Q: The target is a helix-turn-helix transcriptional regulator from Gammaproteobacteria.

Target sequence: MDTAAFRKKLGHRIKVRRVELDLKQEELGAVIGVPQSQISEWEIGRRALKIEQAMDIARGLKTTVAYLVGESENRAG

Starting nanobody, numbered sequentially: QVQLQESGGGLVQAGGSLRLSCAASGRTSSRFSSGWFRQAPGKEREFVAAVSWNGGNTYYADSVKGRFTISRDNAKNTVFLQMNSLKPEDTAVYYCAGRDLSRPGSGYDAADYWGKGTQVTVSS

Here is the predicted structure of the unmutated complex.
Amino acid sequence: MDTAAFRKKLGHRIKVRRVELDLKQEELGAVIGVPQSQISEWEIGRRALKIEQAMDIARGLKTTVAYLVGESENRAG
Amino acid sequence: QVQLQESGGGLVQAGGSLRLSCAASGRTSSRFSSGWFRQAPGKEREFVAAVSWNGGNTYYADSVKGRFTISRDNAKNTVFLQMNSLKPEDTAVYYCAGRDLSRPGSGYDAADYWGKGTQVTVSS
């Protein structure tokens, strides 16, 4: 899987969990301490994630880094 | 265990102001984010405002932008919601909510902790 395809898959998983928690992008941003635009860019695959950001996102979405990167299908933690 | 206690609700005339407080007690972490939700009778609970654990980011629902201000007193583990230019549509029970980002979570609830709520009634 190339880098662009990986980012889009990860971004989609962020969106799926956010919607399952009934969170808007701005609300997730408030939870983890980033602007809404950064959430949007991650969800559409336009911004790379650092490993520490993946941890913050996973915690904010009550899931795991393994789910977000496609190594687990257990999305609810 | 964290407990959240709201205070400052009451009856106020349209155009007035009210300040809500949410005190957190128990073992809070350095990565504890806080926010406010509200629920009017017969409606679903809706997001109002949130402040990040470090106090650097605040976010507001469109319906309250420019009228409400959320703030945090780090020393007191307390979050405030200053509500100005209140409208009858703001009438609701206001709930404080908390998220602990120092550890993994699970499930489908957007928050880890909820207060019992405080009633805000705005009369015309």

A: All structures and outcomes here are computed predictions, untested by experiment.

Q: The first trial is Ala110Leu/Ala111Phe in the binder's CDR3. The starting design has no reliable pose, so neither alanine has known contacts. How well does the variant bind?

A: Probably better than before, and it becomes the working design. Leu110 rests against target Leu23 and Val31, and Phe111 also meets Val31. The larger hydrophobic side chains likely cover a nonpolar patch that alanines could not, though their separate shares are unknown.

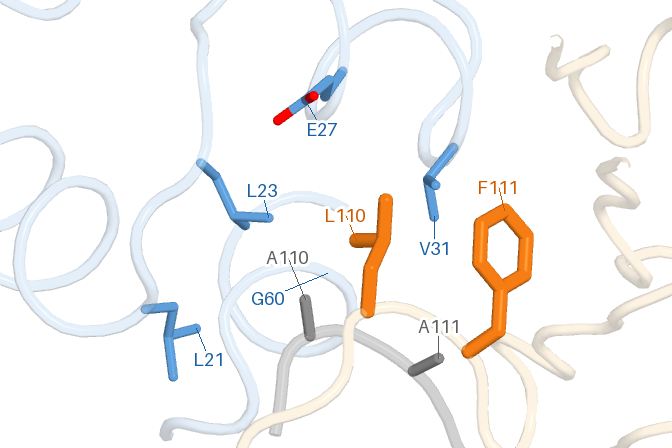
Ala110Leu/Ala111Phe near target Leu23 and Val31, with old side chains gray, new ones orange and target residues blue. Here and below, any dashes link polar atoms that lie close in one sampled model; a bond that most other predictions lack is treated as absent in the text.

Q: In CDR1, binder Ser33 touches target Val31 and hydrogen-bonds to its backbone. In CDR3, Gly105 grazes target Lys62. Does Ser33Asp/Gly105Leu help, hurt or make no difference?

A: It is predicted to hurt badly, leaving no dependable pose. Aspartate may bury a charge beside Val31, or leucine may strain the loop.

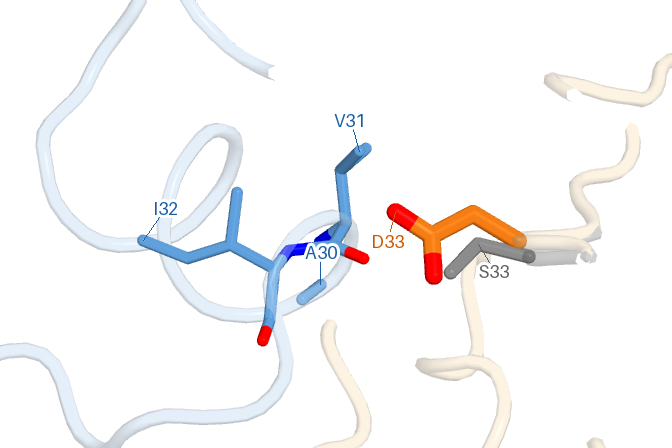
Ser33Asp, laid onto the earlier design's pose, beside target Ala30, Val31 and Ile32.

Q: Binder Arg31 in CDR1 forms a salt bridge with target Asp56. Ser52 in CDR2 lies against target Ala30, with a hydrogen bond between their backbones. What affinity change is expected for Arg31Glu/Ser52Thr?

A: A large predicted decrease, with no convincing placement. Glutamate facing Asp56 would turn attraction into repulsion, though threonine's extra methyl could also crowd Ala30.

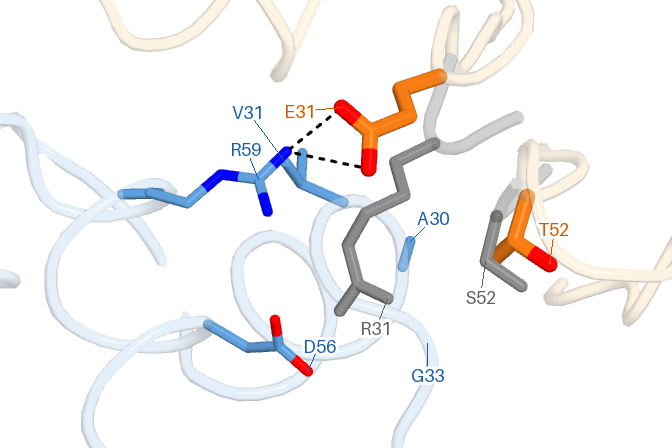
Arg31Glu/Ser52Thr with target Ala30, Val31, Asp56 and Arg59.

Q: Binder Arg99 in CDR3 contacts target Val31 and Lys62, close to the lysine's positive charge, and hydrogen-bonds to the backbone of target Arg59. Which way does Arg99Ile shift affinity?

A: Upward, and by a lot, in the prediction, so it joins the working design. Ile99 keeps only the Val31 contact. Removing the repulsion while offering valine a hydrophobic partner likely outweighs the lost hydrogen bond.

The interface also resettles. Binder Phe47 and Tyr59 gain interactions with target Glu27, and Leu110 reaches target Gly60. Binder Asn54, Tyr59 and Leu101 lose links to target Gly33, Lys24 and Arg59, respectively.

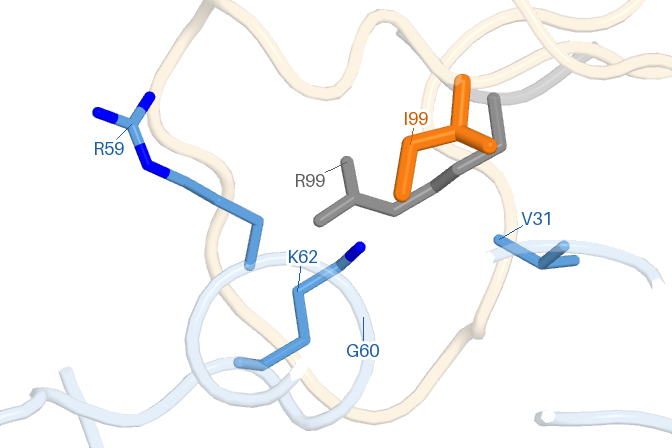
Arg99Ile with target Val31, Arg59, Gly60 and Lys62.

Q: Binder Tyr59 in CDR2 lies along target Glu26 and Glu27, hydrogen-bonding to the latter, while Ile99 touches target Val31. How does the binder fare after Tyr59Asn/Ile99Phe?

A: It probably binds far less well, and its pose becomes uncertain. Asparagine may be too short to replace tyrosine, and phenylalanine may be too bulky beside Val31.

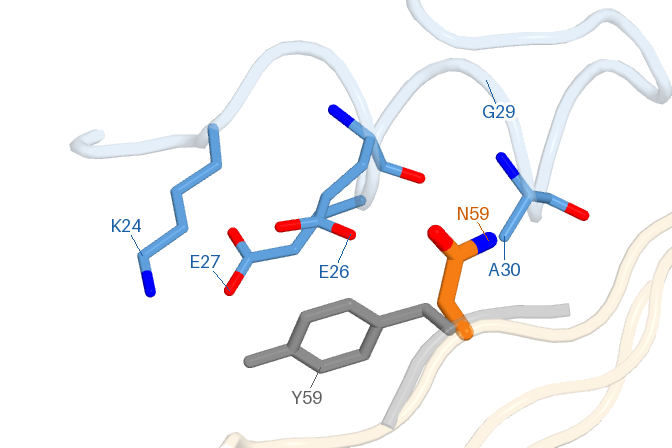
Tyr59Asn, placed on the earlier design's pose, near target Glu26 and Glu27.

Q: In CDR2, binder Asn57 contacts target Gly33 and Val34 and hydrogen-bonds to the Val34 backbone. Leu110 covers target Leu23, Val31 and Gly60, with a backbone hydrogen bond to target Lys62. How would you rate Asn57Ser/Leu110Gly?

A: Very harmful, by prediction, and no trustworthy pose remains. Glycine presumably leaves the hydrophobic patch uncovered and loosens the loop, while serine may fall short of Val34. Either could be responsible.

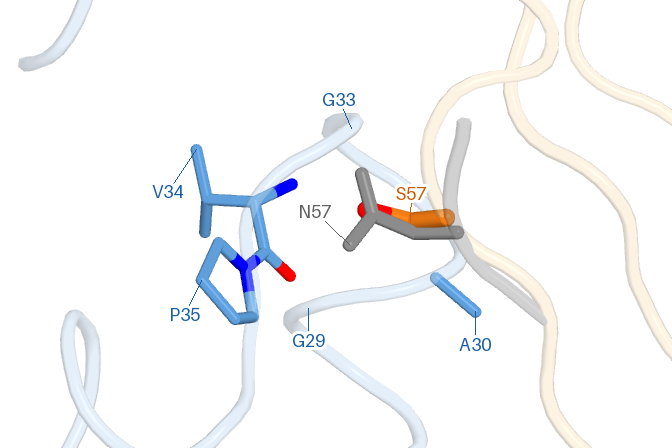
Asn57Ser near target Gly33, Val34 and Pro35.

Q: Binder Ser102 in CDR3 only brushes target Arg59. What should Ser102Asn do to affinity?

A: Nothing to speak of is predicted, and the serine stays. Asn102 makes no lasting contact. Binder Leu101 gains contact with target Arg59, while Trp53 loses a hydrogen bond to the target's Ile32 backbone. This side chain seems to contribute little.

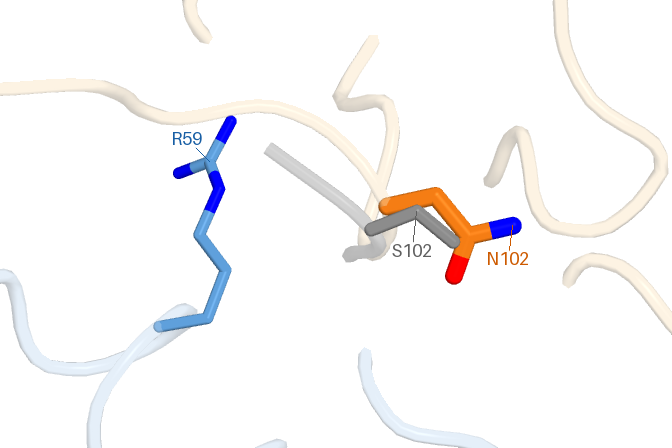
Ser102Asn beside target Arg59.

Q: Binder Ser52 has its backbone hydrogen bond to target Ala30, which Thr58, also in CDR2, touches lightly. In which direction does Ser52Ile/Thr58Leu move affinity?

A: Downward; affinity likely drops steeply, and the binder cannot be placed with confidence. With the backbones so close, position 52 may lack room for a branched side chain. That fits the threonine variant too, but neither was tried alone.

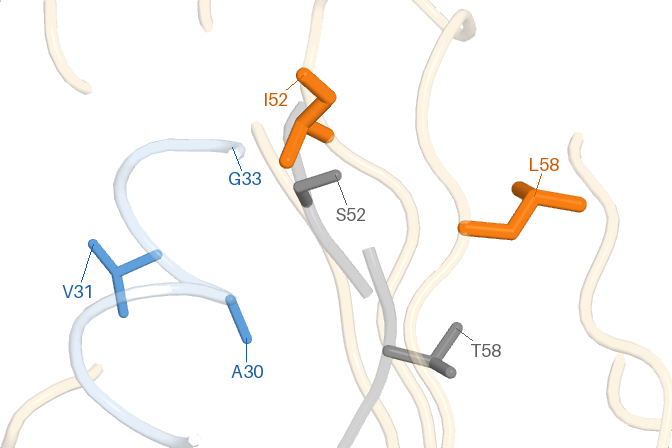
Ser52Ile/Thr58Leu with target Ala30, Val31 and Gly33.

Q: In CDR2, binder Ala50 skims target Ala30, and Tyr59 engages target Glu26 and Glu27. How well does Ala50Ser/Tyr59Arg bind?

A: Probably about as well as the working design, which is kept. Ser50 still only skims Ala30. Arg59 of the binder touches target Ala30 and forms a salt bridge with Glu26, and binder Asn57 shifts from target Gly33 toward Ala30. The Phe47 contact with Glu27 and Ser52's backbone bond disappear. The new charge pairing plausibly offsets these losses.

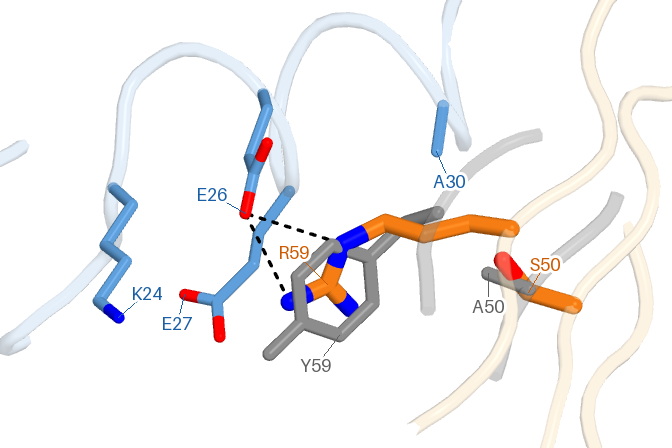
Ala50Ser/Tyr59Arg with target Glu26, Glu27 and Ala30.

Q: Binder Thr28 in CDR1 has no consistent contact, and Asn54 in CDR2 just reaches target Gly33. Is Thr28Ile/Asn54Asp helpful, harmful or neutral?

A: Helpful, the prediction says, and both swaps enter the working design. Neither new residue touches the target steadily. Binder Gly107 gains a backbone hydrogen bond to target Arg17, and Trp53 loses its bond to the target's Ile32 backbone. These contacts do not clearly explain the gain.

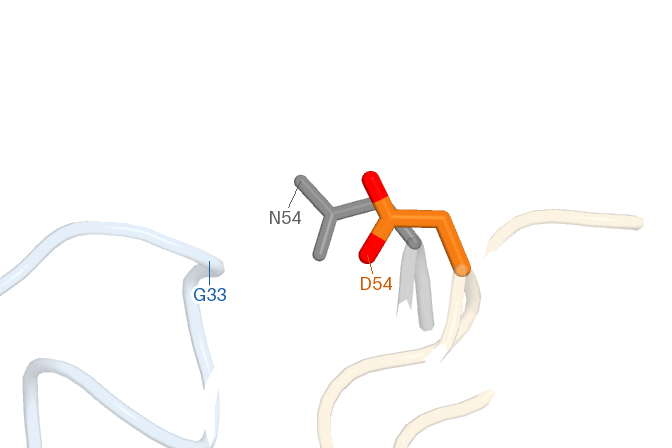
Asn54Asp near target Gly33.

Q: In CDR3, binder Gly105 grazes target Lys62, and Gly107 has that backbone bond to Arg17. What is the expected affinity change for Gly105Arg/Gly107Tyr?

A: A large decrease is expected. Arg105 lies against target Arg59. Tyr107 loses the hydrogen bond and only glances off target Arg17, Lys62, Ala76 and Gly77. The loop may need glycine's flexibility, and another positive charge seems ill suited here.

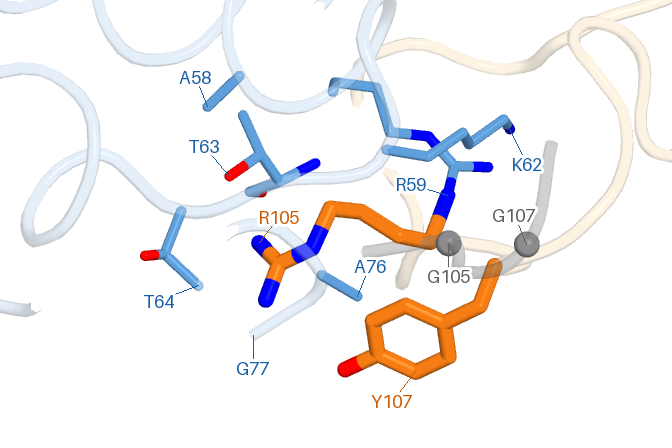
Gly105Arg/Gly107Tyr with target Arg59, Lys62, Ala76 and Gly77.

Q: Binder Arg103 in CDR3 makes marginal contact with target Arg59. Which way does Arg103Gln push affinity?

A: Neither way; affinity is likely unchanged, and the arginine stays. Gln103 is just as peripheral, so the charge here probably matters little.

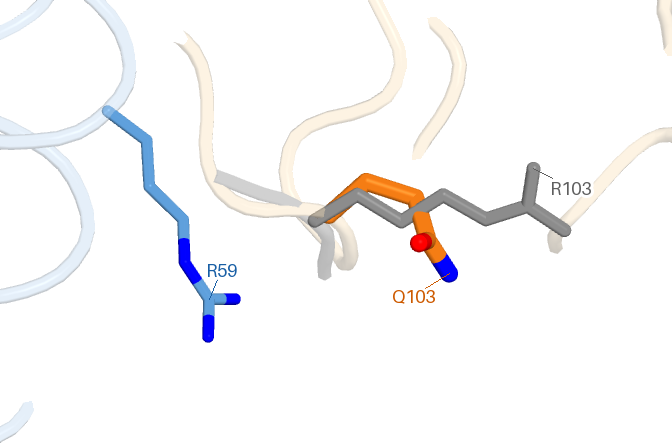
Arg103Gln beside target Arg59.

Q: Binder Gly105 is at the fringe of target Lys62, and Phe111 sits against target Val31. How good a binder results from Gly105Glu/Phe111Ser?

A: Probably a much weaker one, with no credible pose. Glutamate might pair with lysine in principle, but the variant gives up both a flexible glycine and an aromatic cover for Val31, and either loss could matter.

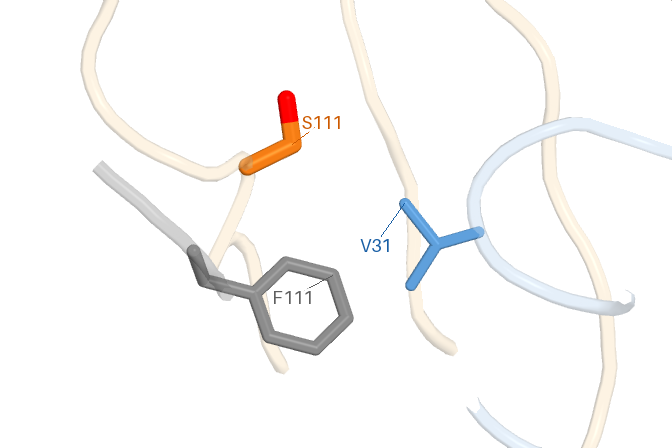
Phe111Ser beside target Val31.

Q: Take the same glycine by target Lys62 on its own. Does Gly105Gln help, hurt or leave things level?

A: It is predicted to hurt, even though Gln105 makes fuller contact with Lys62. This single swap suggests that the loop prefers glycine's backbone freedom or small size. That fits the leucine, arginine and glutamate variants, whose larger losses may also reflect their partner swaps.

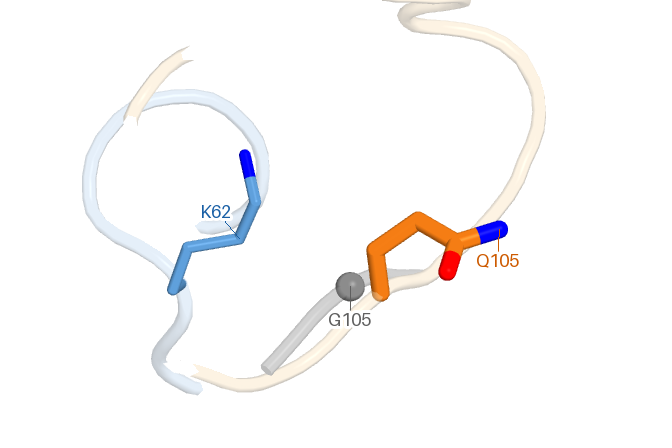
Gln105 replacing Gly105 beside target Lys62.

Q: Binder Ile99 contacts target Val31, and Arg103 brushes target Arg59. What change in affinity comes with Ile99Arg/Arg103Pro?

A: A large computed decrease. Arg99 regains its hydrogen bond to the target's Arg59 backbone but again sits by the positive Lys62. Pro103 remains peripheral. Binder Leu110 loses its links to target Gly60 and Lys62, while Leu101 and the like-charged Arg31 approach target Arg59. Repulsion is a likely cause, matching the earlier single swap at 99, though proline may also distort the loop.

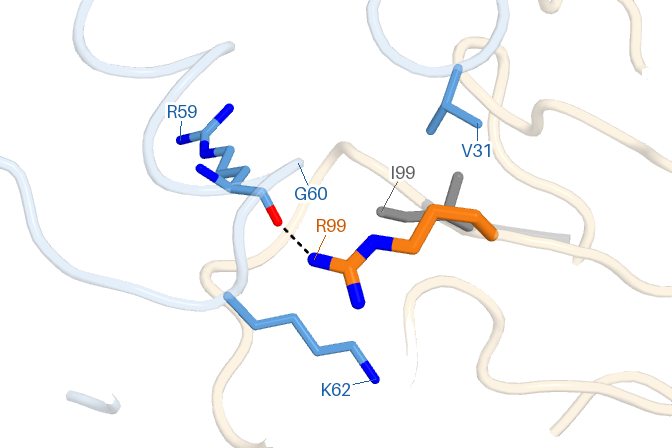
Ile99Arg with target Val31, Arg59, Gly60 and Lys62.

Q: Binder Tyr59 lies along target Glu26 and hydrogen-bonds to Glu27, and Asp112 in CDR3 forms a salt bridge with target Lys62. Where does Tyr59Asn/Asp112Glu take affinity?

A: Downward; it likely falls sharply. Asn59 touches only Glu26, while Glu112 pairs with both target Arg59 and Lys62. Binder Ile99 and Asp100 gain interactions with target Arg59, but the backbone bonds from Leu101 to that arginine and from Gly107 to target Arg17 vanish. The added salt bridge apparently cannot make up for a shorter residue at binder position 59, a shifted CDR3, or both.

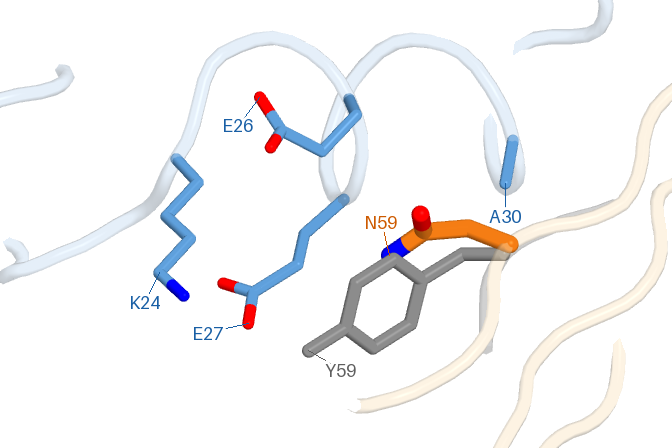
Tyr59Asn with target Lys24, Glu26, Glu27 and Ala30.

Q: Which design is best overall?

A: The one carrying Thr28Ile/Asn54Asp/Arg99Ile/Ala110Leu/Ala111Phe. It is predicted to bind far better than the start, with a confidently modelled interface.

Final sequence: QVQLQESGGGLVQAGGSLRLSCAASGRISSRFSSGWFRQAPGKEREFVAAVSWDGGNTYYADSVKGRFTISRDNAKNTVFLQMNSLKPEDTAVYYCAGIDLSRPGSGYDLFDYWGKGTQVTVSS

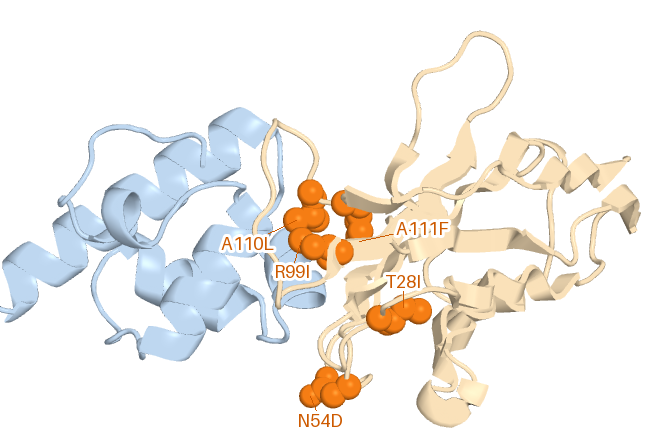
The final complex, with the target pale blue, the binder pale orange and side chains that differ from the start as orange spheres.

Q: What does this target want from a binder?

A: The predictions favor hydrophobic cover around target Val31, supplied by binder Ile99, Leu101, Leu110 and Phe111, with Leu110 extending to target Leu23 and Gly60. The small, polar Ser33 bonds to the Val31 backbone, while Trp53 and Asn57 line the target from Ile32 to Val34.

Around that core, they favor complementary charges: binder Arg31 for target Asp56, and Asp112 for target Lys62. Binder position 59 suits a long side chain, tyrosine or arginine, that reaches the target's Glu26 and Glu27 patch. CDR3 also makes backbone hydrogen bonds to target Arg17, Arg59 and Lys62, and does best with glycine at 105 and perhaps 107. Positions 102 and 103 tolerate the polar swaps tried.

The clearest things to avoid are arginine at 99 and replacing Gly105. On the weaker evidence of paired swaps, the predictions also disfavor shrinking 110 or 111, branching at 52, asparagine at 59, and acidic residues at binder positions 31 or 33.